Mutating a minibinder against a pPIWI-associating nuclease domain

The target was a predicted pPIWI-associating nuclease group 2 domain-containing protein from Alphaproteobacteria, possibly a single domain of it.

Target sequence: MSEIDEEKAQDLKERIVRILRATDVSTTDAWQDLSVLSFNTVVDSLETFEDEIFVTDKHFFGPILWHVTLNYDDDDGGITISESFPGKFEGELSDDGGTITVSQVTADTSSFYK

Starting binder, 78 residues: LRYLIRFTIRLVRRQGVSREEYEELIDELQSFVRRARRNKDYGEAGEAIYRMMQRGEITSVREVARELSLVKAALANQ

The predicted pose of the binder on its target:
Amino acid sequence: MSEIDEEKAQDLKERIVRILRATDVSTTDAWQDLSVLSFNTVVDSLETFEDEIFVTDKHFFGPILWHVTLNYDDDDGGITISESFPGKFEGELSDDGGTITVSQVTADTSSFYK
Amino acid sequence: LRYLIRFTIRLVRRQGVSREEYEELIDELQSFVRRARRNKDYGEAGEAIYRMMQRGEITSVREVARELSLVKAALANQ
Repeated sequence: MSEIDEEKAQDLKERIVRILRATDVSTTDAWQDLSVLSFNTVVDSLETFEDEIFVTDKHFFGPILWHVTLNYDDDDGGITISESFPGKFEGELSDDGGTITVSQVTADTSSFYK
Repeated sequence: LRYLIRFTIRLVRRQGVSREEYEELIDELQSFVRRARRNKDYGEAGEAIYRMMQRGEITSVREVARELSLVKAALANQ
């Protein structure tokens, strides 16, 4: 494996992370599971790990760790809870590799219920 | 209404509920809280429900959801 091929793979993973962090969570499937947990769920941060991103042919996928604040307040205050949930993302590269499309972003909130 | 919310969430965390039960409860609770901000009769009913929970007269998530729904129905008929 040449150093040029490793640099291209690393550059691709960095581009994928940038796209994920720029993604509006409210447009994703993850939001369907996160938003229902409280009156006003706030995503504090999204972690992903470049060394766990896998690219096979024109397909990529990897893990996500969601850090959220669950708000159950009224005007005079209330309660808040900090939670973390695992998740996943997937996507595809265009035939020429110039376009990166994230097609799936999920959160697994099953731990909250049991 | 803070105590209603706090006691309800405390019940949820103690009982362990299905996702379907939780989603229904949270939607109903939020709707009730919003109504209580504009209508003092909902606020008074919410306090009554909280005190029933405090006295051990309401002890489950299902009972809370039912009481919230009954108050909404009763006040909608006024």

The target's site combined a helical stretch around Asp33 and Val36, strands bearing Phe39, Tyr72 and Ile79, an acidic run from Asp73 to Asp76, and a tail carrying Tyr113. The binder met it with its first two helices. All structures and binding effects here are computed estimates, unconfirmed by experiment. Each mutant was made from the best design so far, called the template.

1. With R6L in helix 1 and R37K in helix 2, the modelled interface improved. Arg37 had rested against the target's Asp74, whereas Lys37 formed salt bridges with Asp73 and Asp75. Leu6 lacked even the glancing contacts of Arg6, and the binder's Val17 gained a backbone hydrogen bond to the target's Tyr113. Neither mutation could be credited alone, and both entered the template.

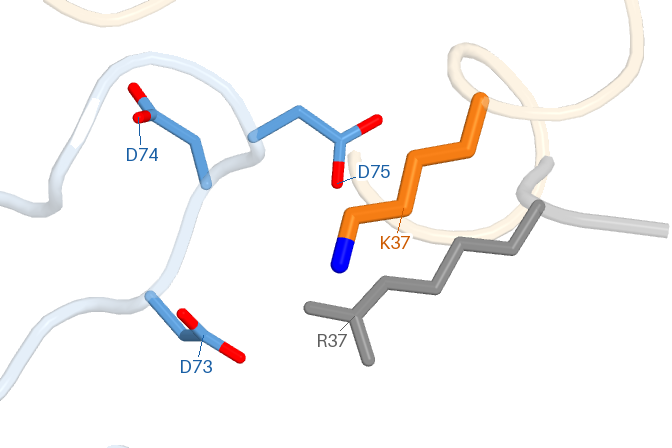
R37K (old side chain gray, new orange) beside the target's Asp73, Asp74 and Asp75 (blue). The close-ups each come from a single predicted structure, whose polar contacts are dashed; the text counts only contacts that most of the models share.

2. S31D and K37R, both in helix 2, were predicted to be neutral. Position 31 stayed clear of the target, while Arg37 formed salt bridges with its Asp74 and Asp75. Either positive side chain apparently suited this acidic run. The template was unchanged.

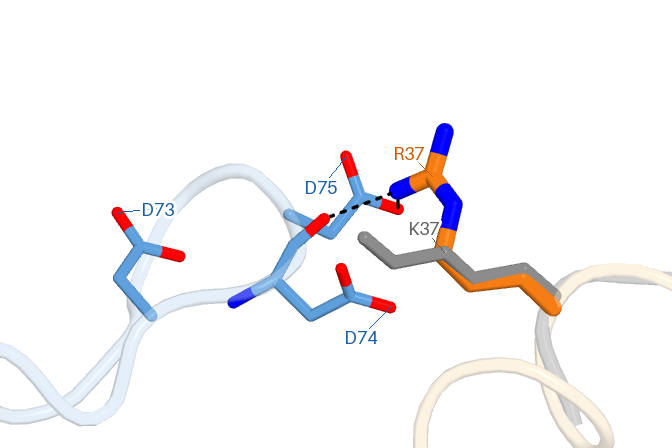
K37R with the target's Asp73, Asp74 and Asp75.

3. Pairing I9T in helix 1 with E23D in helix 2 was predicted to be harmless, though no gain. Thr9 lay against the target's Tyr72, as Ile9 had. The shorter Asp23 gave up the target's Val36 and only grazed Tyr113, suggesting that the Val36 contact was dispensable. Neither mutation was kept.

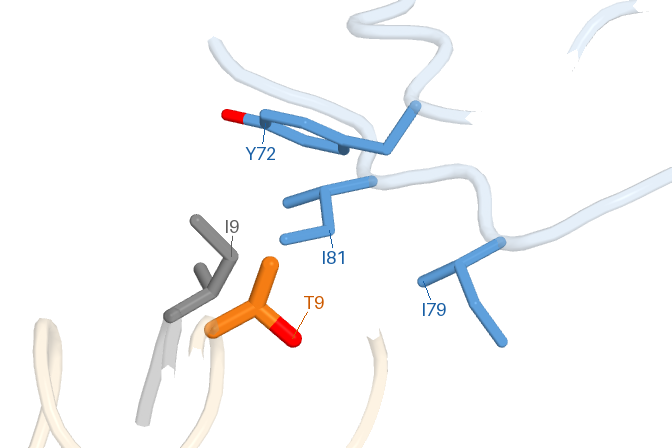
I9T with the target's Tyr72, Ile79 and Ile81.

4. R19W with L29Y, both in helix 2, was strongly disfavored by the calculation, which found no reliable placement for the binder. In the template, Arg19 formed a salt bridge with the target's Asp33, hydrogen-bonded to the Gln32 backbone and leaned on Tyr113, while Leu29 touched Phe39. Lost charge or added bulk could have been responsible.

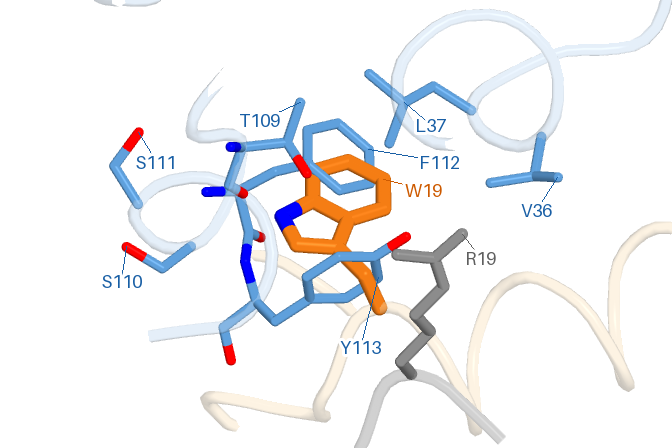
R19W, overlaid on the template's pose, with the target's Val36, Leu37 and Thr109 through Tyr113.

5. R19F alone was predicted to be highly deleterious, again leaving the binding mode uncertain. A phenyl ring can neither pair with the target's Asp33 nor donate a hydrogen bond to Gln32, so arginine's polar tip probably mattered.

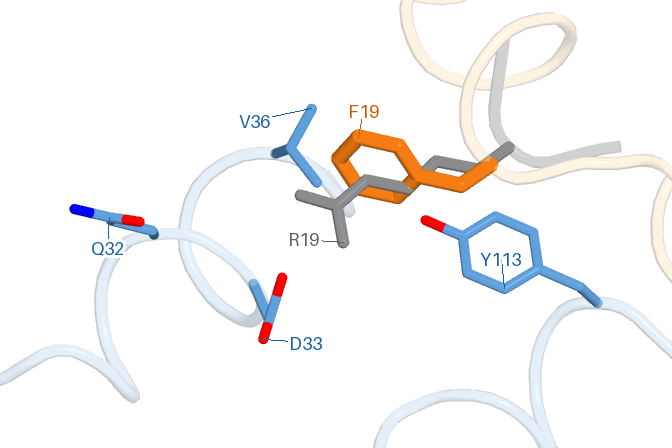
R19F with the target's Gln32, Asp33, Val36 and Tyr113.

6. The mutant carrying I9F and I26T was predicted to bind more weakly. Phe9 preserved the contact with the target's Tyr72. In helix 2, however, Ile26 had nestled against Phe39 and Tyr72, and the smaller, polar Thr26 only brushed Val36 and Phe39. Lost hydrophobic packing was a plausible cause, although Phe9 may have contributed.

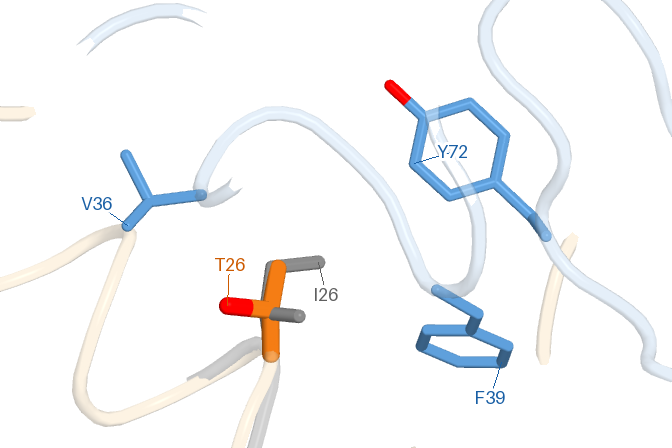
I26T with the target's Val36, Phe39 and Tyr72.

7. The modelled interface deteriorated with Q30V and K37H in helix 2. Val30, like Gln30, touched the target's Phe39. His37 offered a hydrogen bond to Asp75 in place of lysine's salt bridges. Histidine is mostly uncharged at neutral pH, which may explain the decline, but its effect was not isolated.

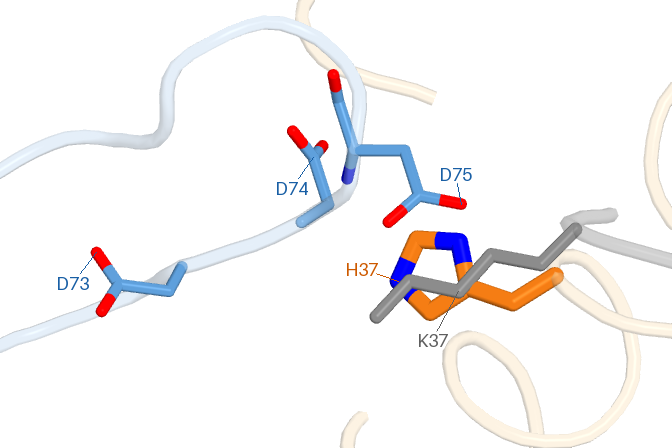
K37H with the target's Asp73, Asp74 and Asp75.

8. Together, R19E and E23F were predicted to be very harmful. Phe23 retained glutamate's contact with the target's Val36. Glu19 still reached Tyr113 but lost the bonds to Gln32 and Asp33, and presumably brought a repelling charge near that aspartate.

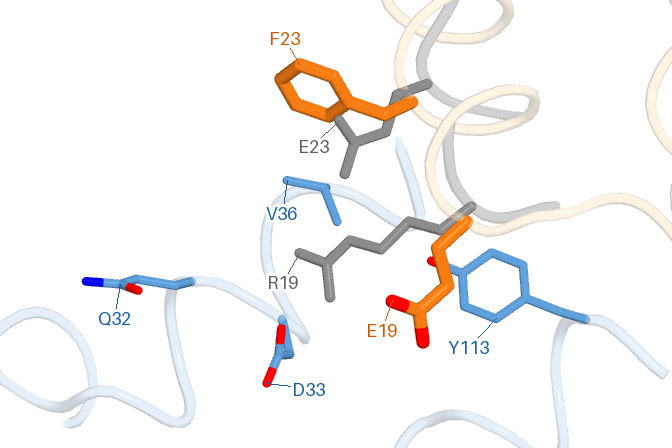
R19E and E23F with the target's Gln32, Asp33, Val36 and Tyr113.

9. The calculation disfavored L1F, at the binder's N-terminus, combined with E23K. Phe1 lost leucine's faint touch on the target's Asp74, and Lys23 stayed against Val36. The binder's Arg19 also lost its packing against Asp33, but these small shifts gave no clear explanation.

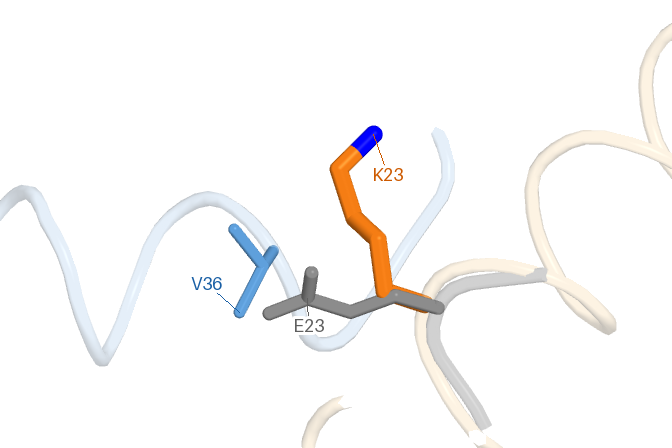
E23K with the target's Val36.

10. By itself, R19E was predicted to bind far more weakly, and no dependable pose emerged. Reversing the charge opposite the target's Asp33 was thus damaging even without E23F.

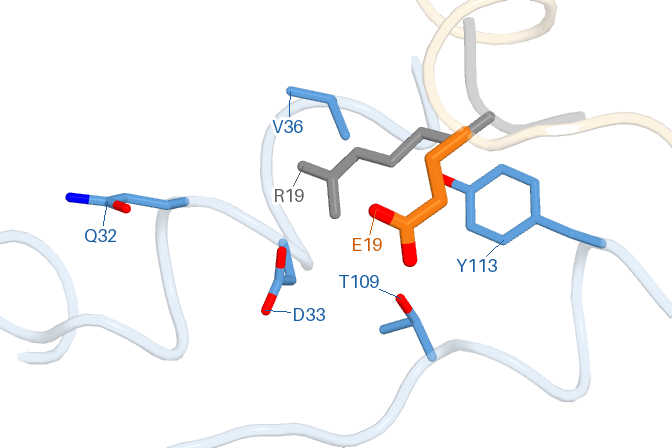
R19E with the target's Gln32, Asp33, Val36, Thr109 and Tyr113.

11. With S18G, in the loop before helix 2, and R19I, the modelled interface deteriorated sharply. Gly18 lost serine's marginal contact with the target's Tyr113. Ile19 still lay against that ring but made no bonds to Gln32 or Asp33, suggesting that nonpolar contact could not replace them.

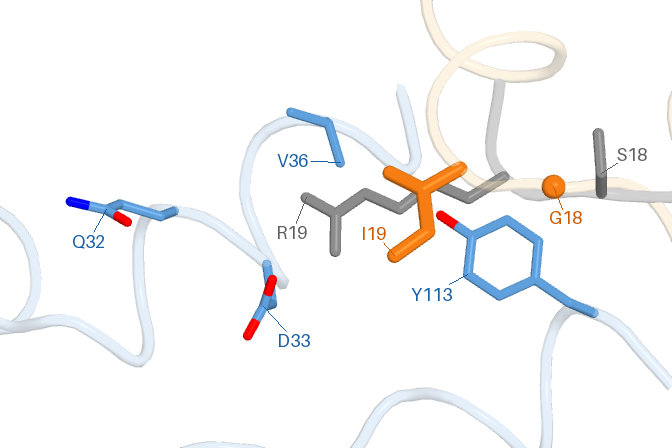
R19I and S18G with the target's Gln32, Asp33, Val36 and Tyr113.

12. R19G was predicted to be severely deleterious, with the binder's position left in doubt. Glycine added neither bulk nor opposing charge, pointing to the loss of arginine's interactions as the common problem, though glycine can also loosen a helix.

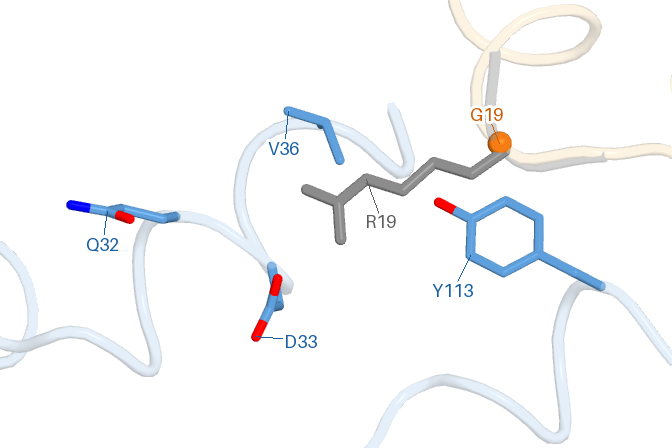
R19G, overlaid on the template's pose, with the target's Gln32, Asp33, Val36 and Tyr113.

13. Combining R2H in helix 1 with R19G was heavily disfavored and gave no trustworthy pose. The template's Arg2 had a backbone hydrogen bond with the target's Asp74 and rested on Ile79. Because R19G alone was so damaging, little could be learned about His2.

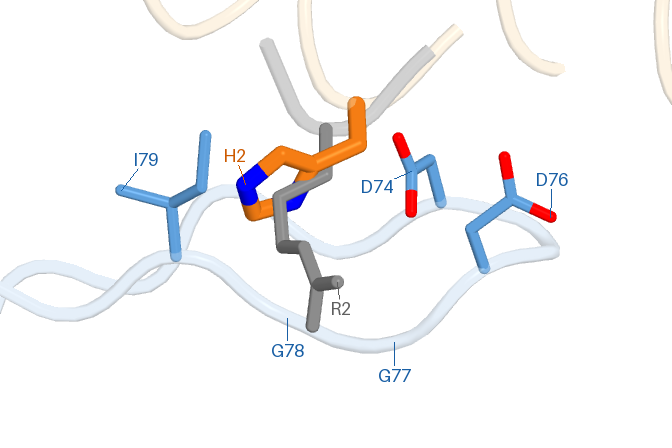
R2H with the target's Asp74, Asp76, Gly77, Gly78 and Ile79.

14. R10E in helix 1 and G43K in helix 3 were jointly predicted to be beneficial. Position 10 had no lasting target contact before or after. Lys43 just reached the target's Asp76, where glycine had touched nothing, and the binder's Leu6 replaced Arg2 against Ile79. Extra positive charge near the acidic run may have helped, but the mutations were not separated. Both joined the template.

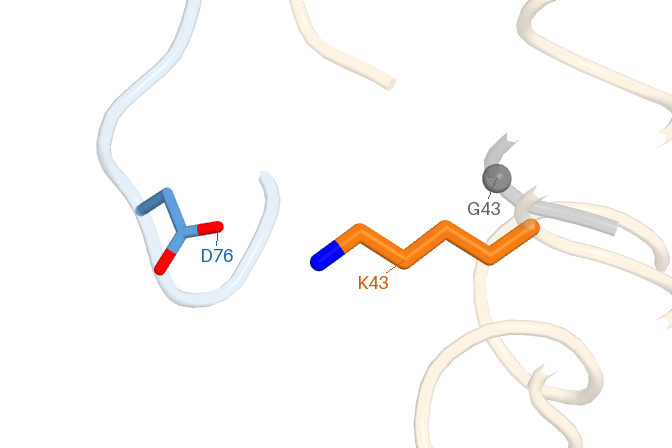
G43K with the target's Asp76.

15. The I9L mutant was predicted to bind more tightly and became the template. Leucine, like isoleucine, lay against the target's Tyr72. The binder's Arg2 regained Ile79, while its Arg13 lost a salt bridge to the target's Glu83. These contacts did not clearly explain the gain; leucine's shape or greater helix propensity might have contributed.

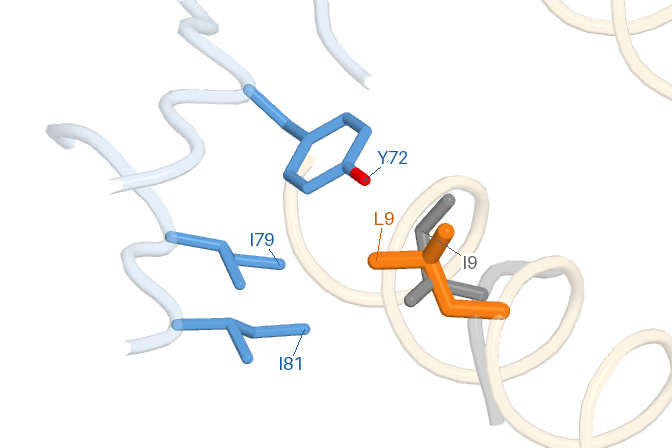
I9L with the target's Tyr72, Ile79 and Ile81.

16. R2K with A36D in helix 2 was predicted to be harmful. Lys2 kept the target's Ile79 but lost the backbone hydrogen bond with Asp74. Asp36 lost alanine's slight contact with Asp75 and placed negative charge near the acidic run. The backbone bond between the binder's Val17 and the target's Lys114 also disappeared. Either mutation could have been responsible, and neither was kept.

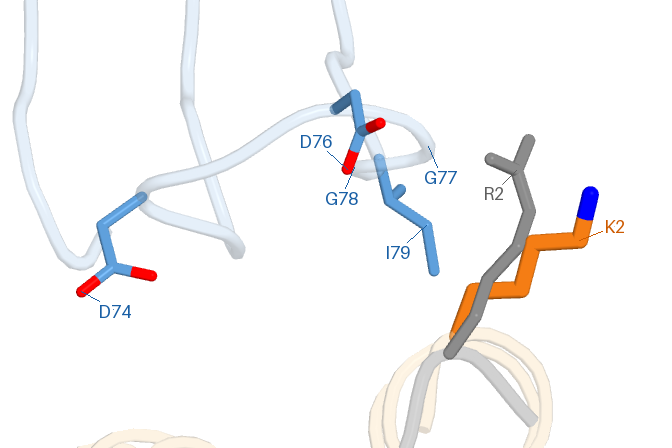
R2K with the target's Asp74, Asp76, Gly77, Gly78 and Ile79.

The best design was mutant 15, carrying R6L, I9L, R10E, R37K and G43K. Its interface was confidently modelled, and it was predicted to bind far more tightly than the starting binder.

Final sequence: LRYLILFTLELVRRQGVSREEYEELIDELQSFVRRAKRNKDYKEAGEAIYRMMQRGEITSVREVARELSLVKAALANQ

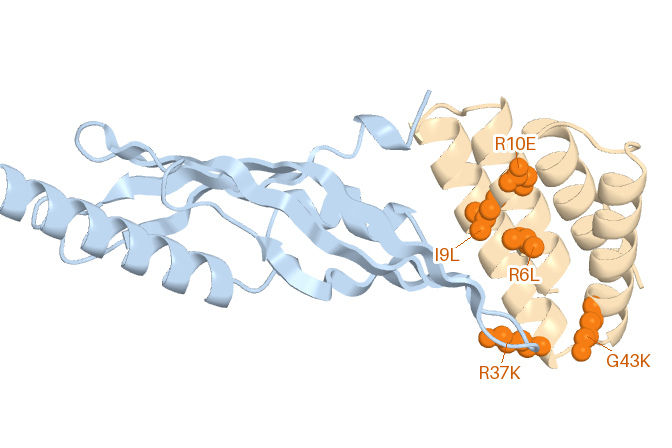
The final complex, target pale blue and binder pale orange, with side chains differing from the start as orange spheres.

Above all, the predictions favored arginine at binder position 19, bonded to the target's Asp33 and Gln32 backbone and lying against Tyr113. They also favored nonpolar packing, with Leu9 on the target's Tyr72, Ile5 and Leu6 on Ile79, and Ile26, Leu29 and Val33 on Phe39. The binder's Tyr22, never mutated, hydrogen-bonded to the target's Tyr72 and Leu37 backbone and touched Phe112 and Tyr113, while its Gln30 bonded to the Phe39 backbone.

Near the target's acidic run, the favored designs carried positive side chains: Arg2, lysine or arginine at 37, and Lys43, which finally formed a salt bridge with Asp75. The calculations argued firmly against aromatic, aliphatic, acidic or glycine replacements at binder position 19. More tentatively, since the evidence came from paired mutations, they argued against a small polar residue at 26, histidine at 37 and an acid at 36.